The target is a probable oligoribonuclease from the melanogaster group.

Target sequence: MSTDIVWIDMDNSGSDPETDLILNFACFITDKDGNIKSVGPYFAINHPEEKFYKSGSFQMSVARELGVLDRCRNSSVKPEQAEDLMLNYLKNNVPRKACPIAGPFIHIDRVFIKKHMPSVDDYLNHDFVHLINFPNASLAMILFFNEKC

Starting minibinder: MISKEELYKIYKLAKYLDKLVYPIRKFREKKALETGEDVIILTEEELEELRKIAKELRKEFFGD

Modelled complex:
């Protein structure tokens, strides 16, 4: 049983995995004590231009202001290639289904991964560490969810 | 049942890891801007610099 943690941080065009997009992807791996073991590839994902115009979300407004959308438009990494990049990184660095995943909004990010990167979802452990940060307090809440008990 | 001491250690680790995301993102964004590459992969030297930053951040949350 591995004690390494797979940290996932993504920018999405909104909160609805059915209609919103993964814009970029960042991942790194630490041991149980938080020492960095590996830092994965970082890339923006190219999508058909009309898909960018459908979202008026706060997330999309921020992405536009920070230049993330421009990087998406200029990127040669298509969604299929993005999935392969991430899967290959994970295969080279963690055992299949062995490590919990973590991130600031990991519940939402996991649903996007399940919808848009199913091979990555299949490789990842079903348990996760959920971090919740509130404006006036920092509260980390670790949730382990097992679909079959 | 998890003890209060174990919950506090998990809380500190989570806060530390959340703070670590920012330096890693900064390295990646700077390299993306400077190189213009579509896929950013850090060199061993860059990774070691991040490990040093992470080590200093760990001291802030866990002490000596």
């Amino acid at each position: 049983m591995s004690t390494d943690i797979v940290w996932i941080d993504m920018d999405n065009s909104g909160s609805d995995p059915e209609t919103d997009l993964i814009l970029n992807f960042a991942c790194f791996i630490t041991d149980k004590d938080g020492n960095i073991k590996s830092v994965g590839p970082y890339f923006a994902i190219n999508h058909p231009e009309e898909k960018f115009y459908k979202s008026g979300s706060f997330q999309m407004s921020v992405a536009r202001e920070l230049g993330v959308l421009d990087r998406c438009r200029n990127s040669s990494v298509k969604p299929e290639q993005a999935e392969d990049l991430m899967l290959n990184y994970l295969k080279n660095n963690v055992p299949r289904k062995a490590c919990p995943i973590a991130g600031p909004f990991i519940h939402i990010d996991r649903v996007f991964i399940k919808k848009h990167m199913p091979s990555v979802d299949d490789y990842l452990n079903h348990d996760f560490v959920h971090l919740i940060n509130f404006p006036n307090a920092s509260l980390a809440m670790i949730l382990f969810f097992n679909e079959k008990c | 049942m998890i003890s209060k001491e174990e919950l506090y250690k998990i809380y500190k680790l989570a806060k530390y890891l959340d703070k670590l995301v920012y330096p890693i993102r900064k390295f990646r964004e700077k390299k993306a801007l400077e190189t213009g590459e579509d896929v950013i992969i850090l060199t061993e030297e860059e990774l070691e610099e991040l490990r040093k930053i992470a080590k200093e951040l760990r001291k802030e949350f866990f002490g000596d």

All structures and binding effects here are predictions from computer-built interfaces, not measurements.

## Variant 1: L17F/R28L

Binder L17 rests on target W7, while binder R28 lies against target A26 and Y42 and hydrogen-bonds to the backbone of target C27 and G40. The short version for L17F/R28L: likely better binding, and both mutations carry forward.

The binder repositions. F17 spreads across target I5, W7, D33, G34 and L131, and L28 meets target V39 and Y42. Nonpolar packing may suit this surface better than the arginine's hydrogen bonds, though neither mutation is isolated.

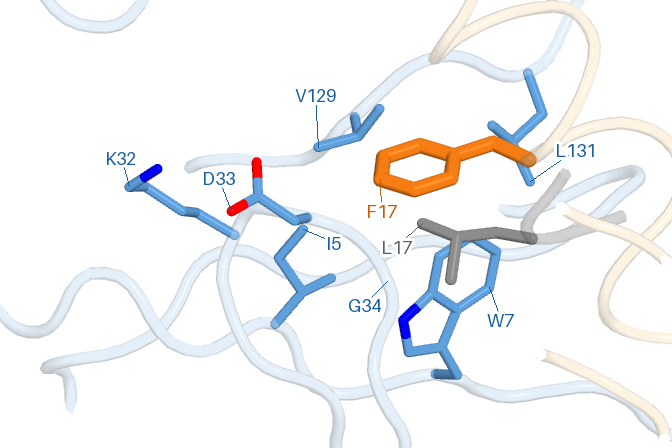
L17F beside target I5, W7, D33, G34 and L131, with the old side chain gray, the new one orange and the target blue. Dashes in these pictures mark polar contacts in a single prediction; the text follows the consensus of the predictions, so the two can differ.

## Variant 2: D38S/A54R

Binder D38 touches target S75 and hydrogen-bonds to target S76; binder A54 sits against target I36. With D38S/A54R, the predicted association seems to deteriorate, so the L17F/R28L design stays.

S38 keeps the bonds to S76, and R54 adds one to the target G34 backbone. But the binder shifts, and its L13 and F17 leave target D33, possibly displaced by the long arginine.

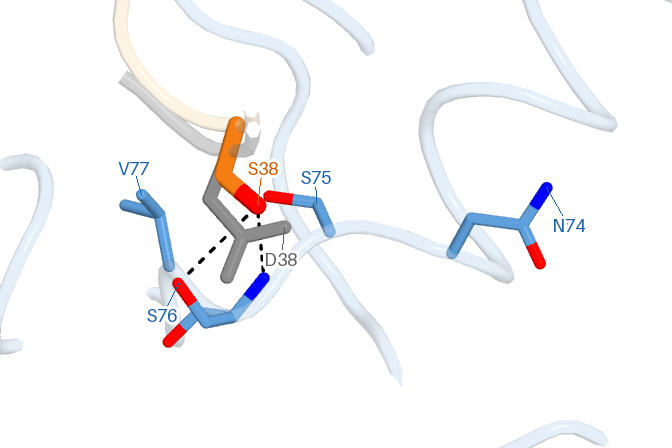
D38S near target S75 and S76.

## Variant 3: L13T/A14G/A54R

In the first helix, binder L13 touches target D33 and A14 has no lasting contact; in the second, A54 meets target I36. Under L13T/A14G/A54R, the predicted affinity moves downward.

Neither T13 nor G14 engages the target. R54 bonds to the target G34 backbone, while binder Y16 loses its own bond there, suggesting competition. Threonine and glycine may also weaken the helix.

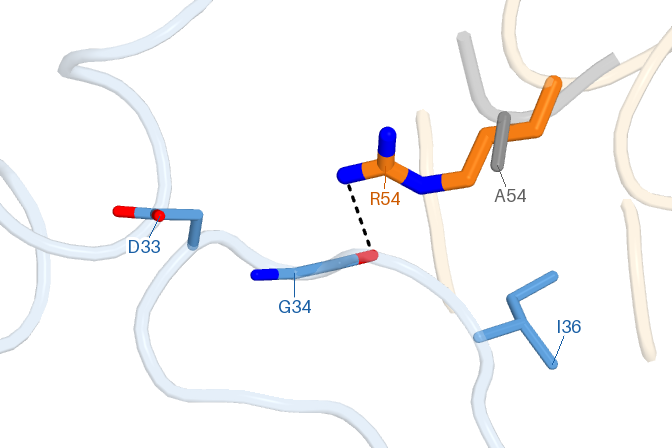
A54R near target D33, G34 and I36.

## Variant 4: A32E/I40V/A54R

Binder A32 touches target R71, I40 pairs backbone to backbone with target Y42, and A54 rests on target I36. In this variant, modelled recognition of the target is poorer than in the best design so far.

E32 forms a salt bridge with R71, V40 keeps the pairing, and R54 bonds to target D33, G34 and N35. These additions apparently fail to repay the loss of binder L13 and Y16 from that same loop.

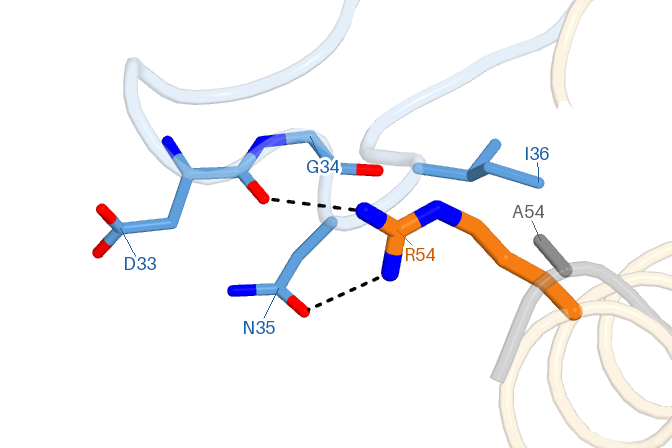
A54R with target D33, G34, N35 and I36.

## Variant 5: I24V/A54R

Binder I24 spans target F28 and I36, and binder A54 also touches I36. With I24V/A54R, computed recognition of the target is weaker.

The shorter V24 reaches only F28. R54 again bonds to target G34, while binder F17 loses target I5 and L131. Thinner hydrophobic packing is a plausible cause.

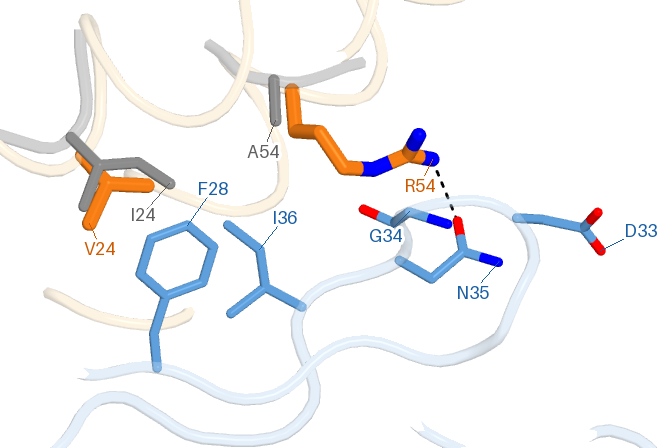
I24V and A54R near target F28, G34 and I36.

## Variant 6: L20F/L28W/I40E

Binder L20 lies on target W7 and F28, binder L28 on target V39 and Y42, and binder I40 along Y42. The short version for L20F/L28W/I40E: likely much worse binding.

The binder cannot be placed reliably, so its contacts are unknown. The larger rings may crowd the interface, and glutamate may be a poor partner for the tyrosine ring.

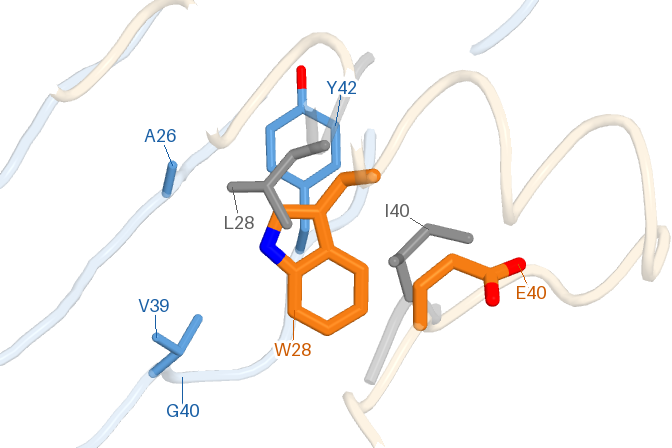
L28W and I40E near target A26, V39, G40 and Y42.

## Variant 7: A14G/I24V/A54R

Binder A14 has no regular partner, I24 touches target F28 and I36, and A54 touches target I36. With these mutations, the modelled association seems to weaken.

G14 adds no contact and V24 loses I36. The binder moves, and R54 bonds to the target G34 backbone as binder Y16 lets go, which again suggests that the arginine intrudes.

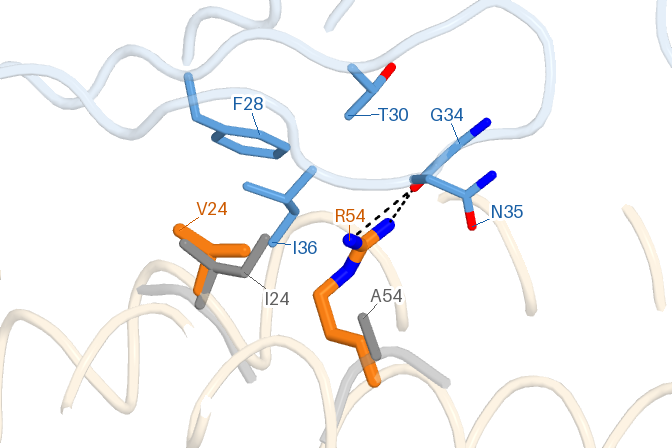
I24V and A54R beside target F28, G34 and I36.

## Variant 8: V21A/L28F/V39Y

Binder V21 nestles among target W7, D9, F28 and P104. Binder L28 meets target V39 and Y42, and the binder's own V39 touches target P41. Under V21A/L28F/V39Y, the predicted affinity drops sharply.

Binder F28 keeps the leucine's partners and Y39 extends to target F43 and L85, but A21 only grazes target F28, and binder L20 loses W7. Gains at the edge probably cannot offset a gap beside the tryptophan.

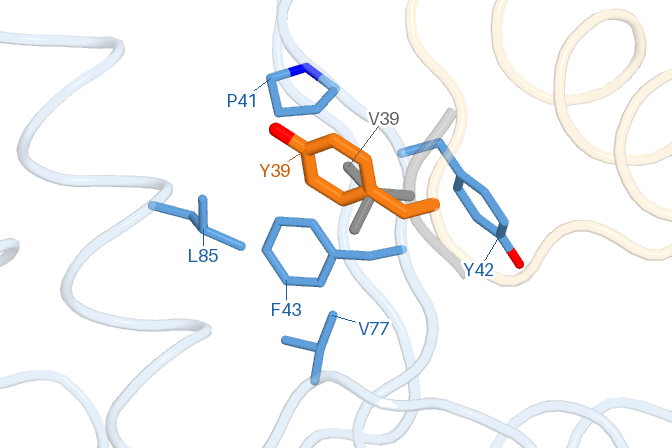
V39Y near target P41, F43 and L85.

## Variant 9: A32E/A54R

Binder A32 sits against target R71 and A54 against target I36. In the A32E/A54R variant, predicted recognition falls below that of the best design so far.

E32 makes its salt bridge, and R54 bonds to the backbone of target D33 and G34. Binder L13 and Y16 lose that loop just as in variant 4, so I40V is not needed for that loss.

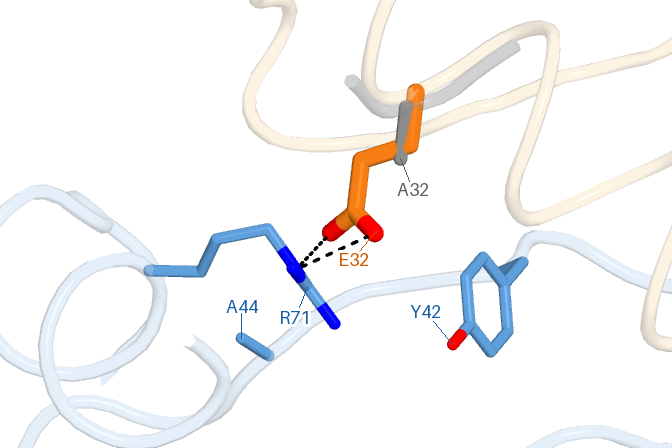
A32E with target Y42, A44 and R71.

## Variant 10: L13K/Y16H/I40F

Binder L13 touches target D33, Y16 lies against target G34 and bonds to its backbone, and I40 pairs with target Y42. In this variant, computed recognition is far poorer.

F40 preserves the pairing, but K13 and H16 find no stable partner, even though lysine could in principle attract D33. The binder shifts and its F17 loses target I5 and L131. The first helix has probably lost a foothold.

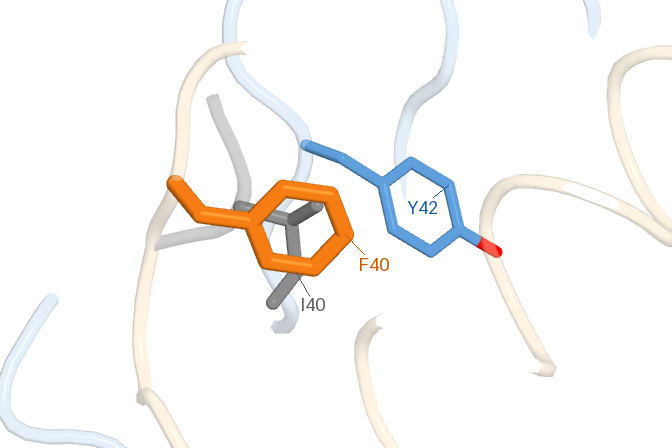
I40F beside target Y42.

## Variant 11: Y11L/L28F

Binder Y11 has no persistent contact, and binder L28 lies on target V39 and Y42. The short version for Y11L/L28F: likely worse binding.

L11 stays unengaged and the new phenylalanine keeps the same partners, yet binder L20 and V21 both lose target W7. The bulkier ring may lever the helix away, consistent with L20 leaving W7 in variant 8.

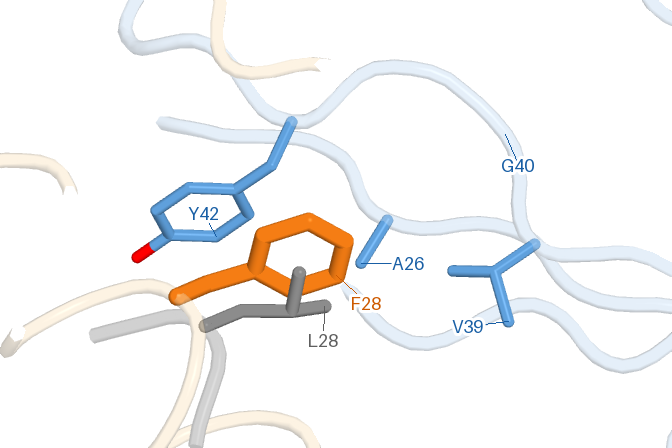
L28F near target V39 and Y42.

## Variant 12: M1P/R58Y

Binder M1 sits clear of the target, while R58 hydrogen-bonds to the target D33 backbone. With M1P/R58Y, the predicted association seems to hold, and neither mutation is kept.

P1 remains free and Y58 only brushes D33. The arginine's bond appears dispensable, perhaps because water competes for it.

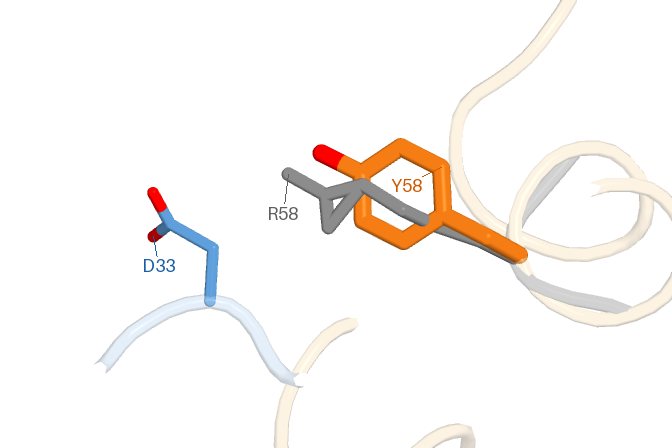
R58Y beside target D33.

## Variant 13: A32E/I40V

Binder A32 touches target R71, and I40 runs alongside target Y42. Under A32E/I40V, the predicted affinity hardly moves, and the best design so far stands.

E32 bridges to R71 and V40 retains the backbone pairing, so the salt bridge brings no evident gain. Variant 4 differs only by A54R, which singles out the arginine as the cause of that predicted decline.

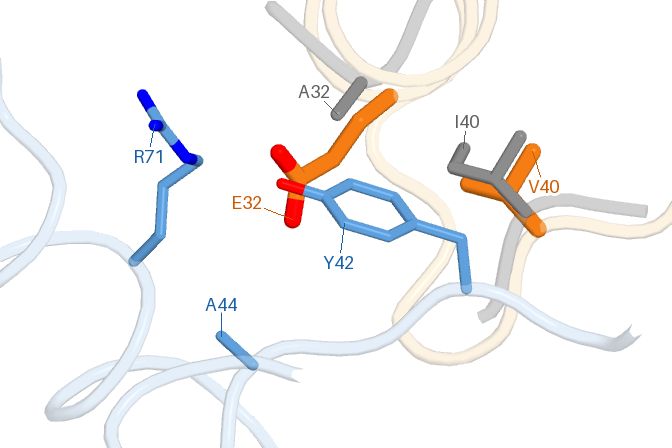
A32E and I40V with target Y42, A44 and R71.

## Variant 14: F17L/D18L

Binder F17 covers target I5, W7, D33, G34 and L131, while D18 skims target L131, I132 and N133. In this variant, predicted recognition roughly equals that of the best design so far, which is retained.

L17 touches only W7, and L18 just grazes L131. The contacts do not explain why so much packing can go without cost. Unless L18 compensates, R28L may account for more of variant 1's gain than L17F.

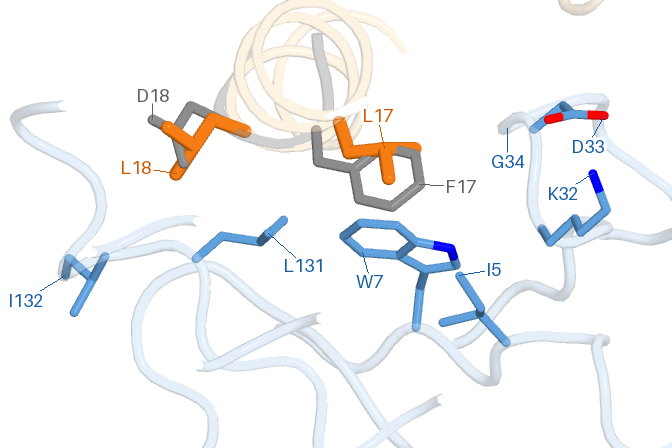
F17L and D18L near target I5, W7, D33, G34 and L131.

## Variant 15: V21P/D38S/I40V

Binder V21 contacts target W7, D9, F28 and P104; binder D38 bonds to target S76, and I40 pairs with target Y42. In the V21P/D38S/I40V variant, predicted recognition is better, and all three mutations carry forward.

S38 and V40 preserve the old contacts. P21 keeps W7 and P104, which alanine does not in variant 8. Proline usually strains a helix, but its ring may sit well against the tryptophan. No new contact explains the gain, and no single mutation can be credited.

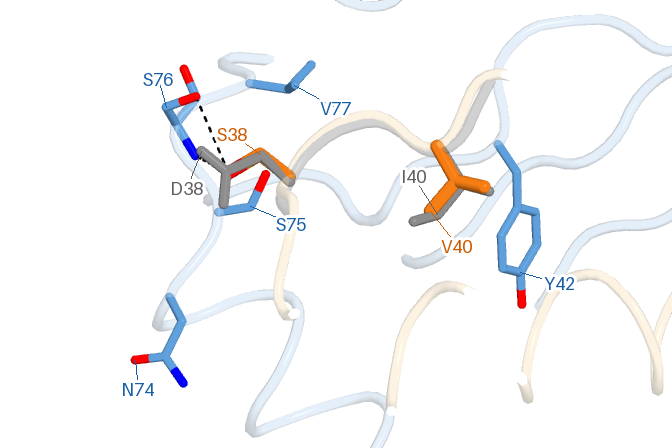
D38S and I40V with target Y42, S75 and S76.

## Variant 16: L13T/A14G/R58Y

Binder L13 touches target D33, A14 now meets target M141, and R58 bonds to the target D33 backbone. The short version for L13T/A14G/R58Y: likely much worse binding, so variant 15 stays.

T13 and G14 lose their partners, and Y58 only skims the target. The binder shifts, bringing its E5 and Y8 to target F58 while its Y16 leaves target G34. Since R58Y is tolerated in variant 12, the helix mutations are the likelier cause.

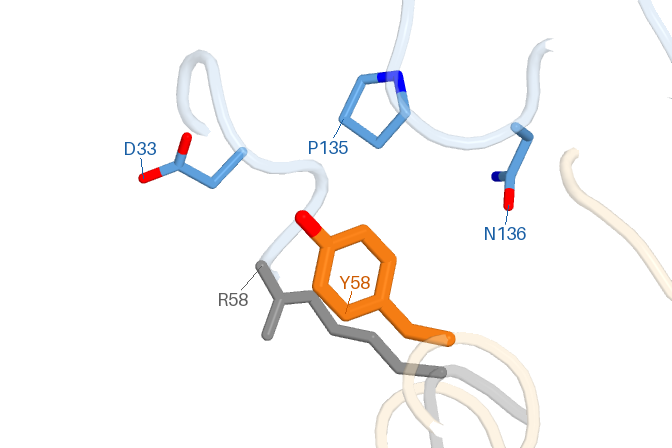
R58Y near target D33, P135 and N136.

## The resulting design

The best design overall is variant 15, carrying L17F/V21P/R28L/D38S/I40V. Its interface is confidently modelled, and its predicted binding is far better than at the start.

Final sequence: MISKEELYKIYKLAKYFDKLPYPIRKFLEKKALETGESVVILTEEELEELRKIAKELRKEFFGD

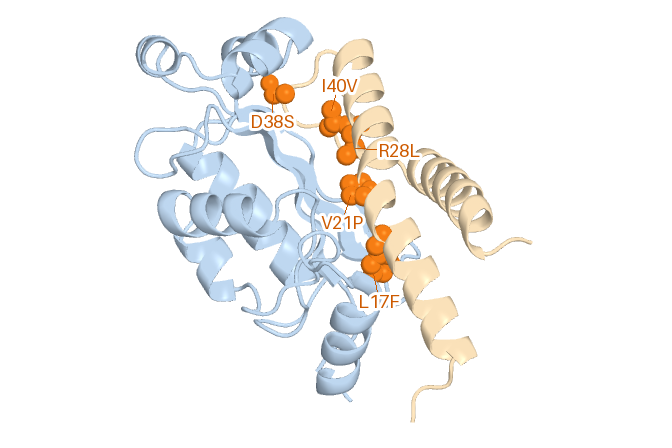
The whole final complex, with the target pale blue, the binder pale orange and the side chains that differ from the start as orange spheres.

## What this target wants

The predictions favor a nonpolar helix face over target W7, F28 and I36: phenylalanine or leucine at binder position 17, leucine at 20, proline or valine at 21, and isoleucine at 24. At binder 28, leucine appears to suit target V39 and Y42. Binder L13 and Y16 seem to anchor the helix at target D33 and G34, while binder L7, I10 and A14 meet target M141 or I142. Binder R25 forms salt bridges with target D9 and D11, though its contribution is untested.

In the binder's loop, serine or aspartate at 38 bonds to target S76, and valine or isoleucine at 40 pairs with target Y42. Position 54 is best left small, as alanine against target I36.

The predictions disfavor arginine at binder 54, whose new hydrogen bonds come with lost contacts along the first helix. Aromatic rings at 28, alanine at 21, valine at 24, glycine at 14, and polar replacements at 13 or 16 appear only in poorer variants, though always alongside other mutations. Preserving the seat of the first helix seems to matter more than adding polar contacts around it.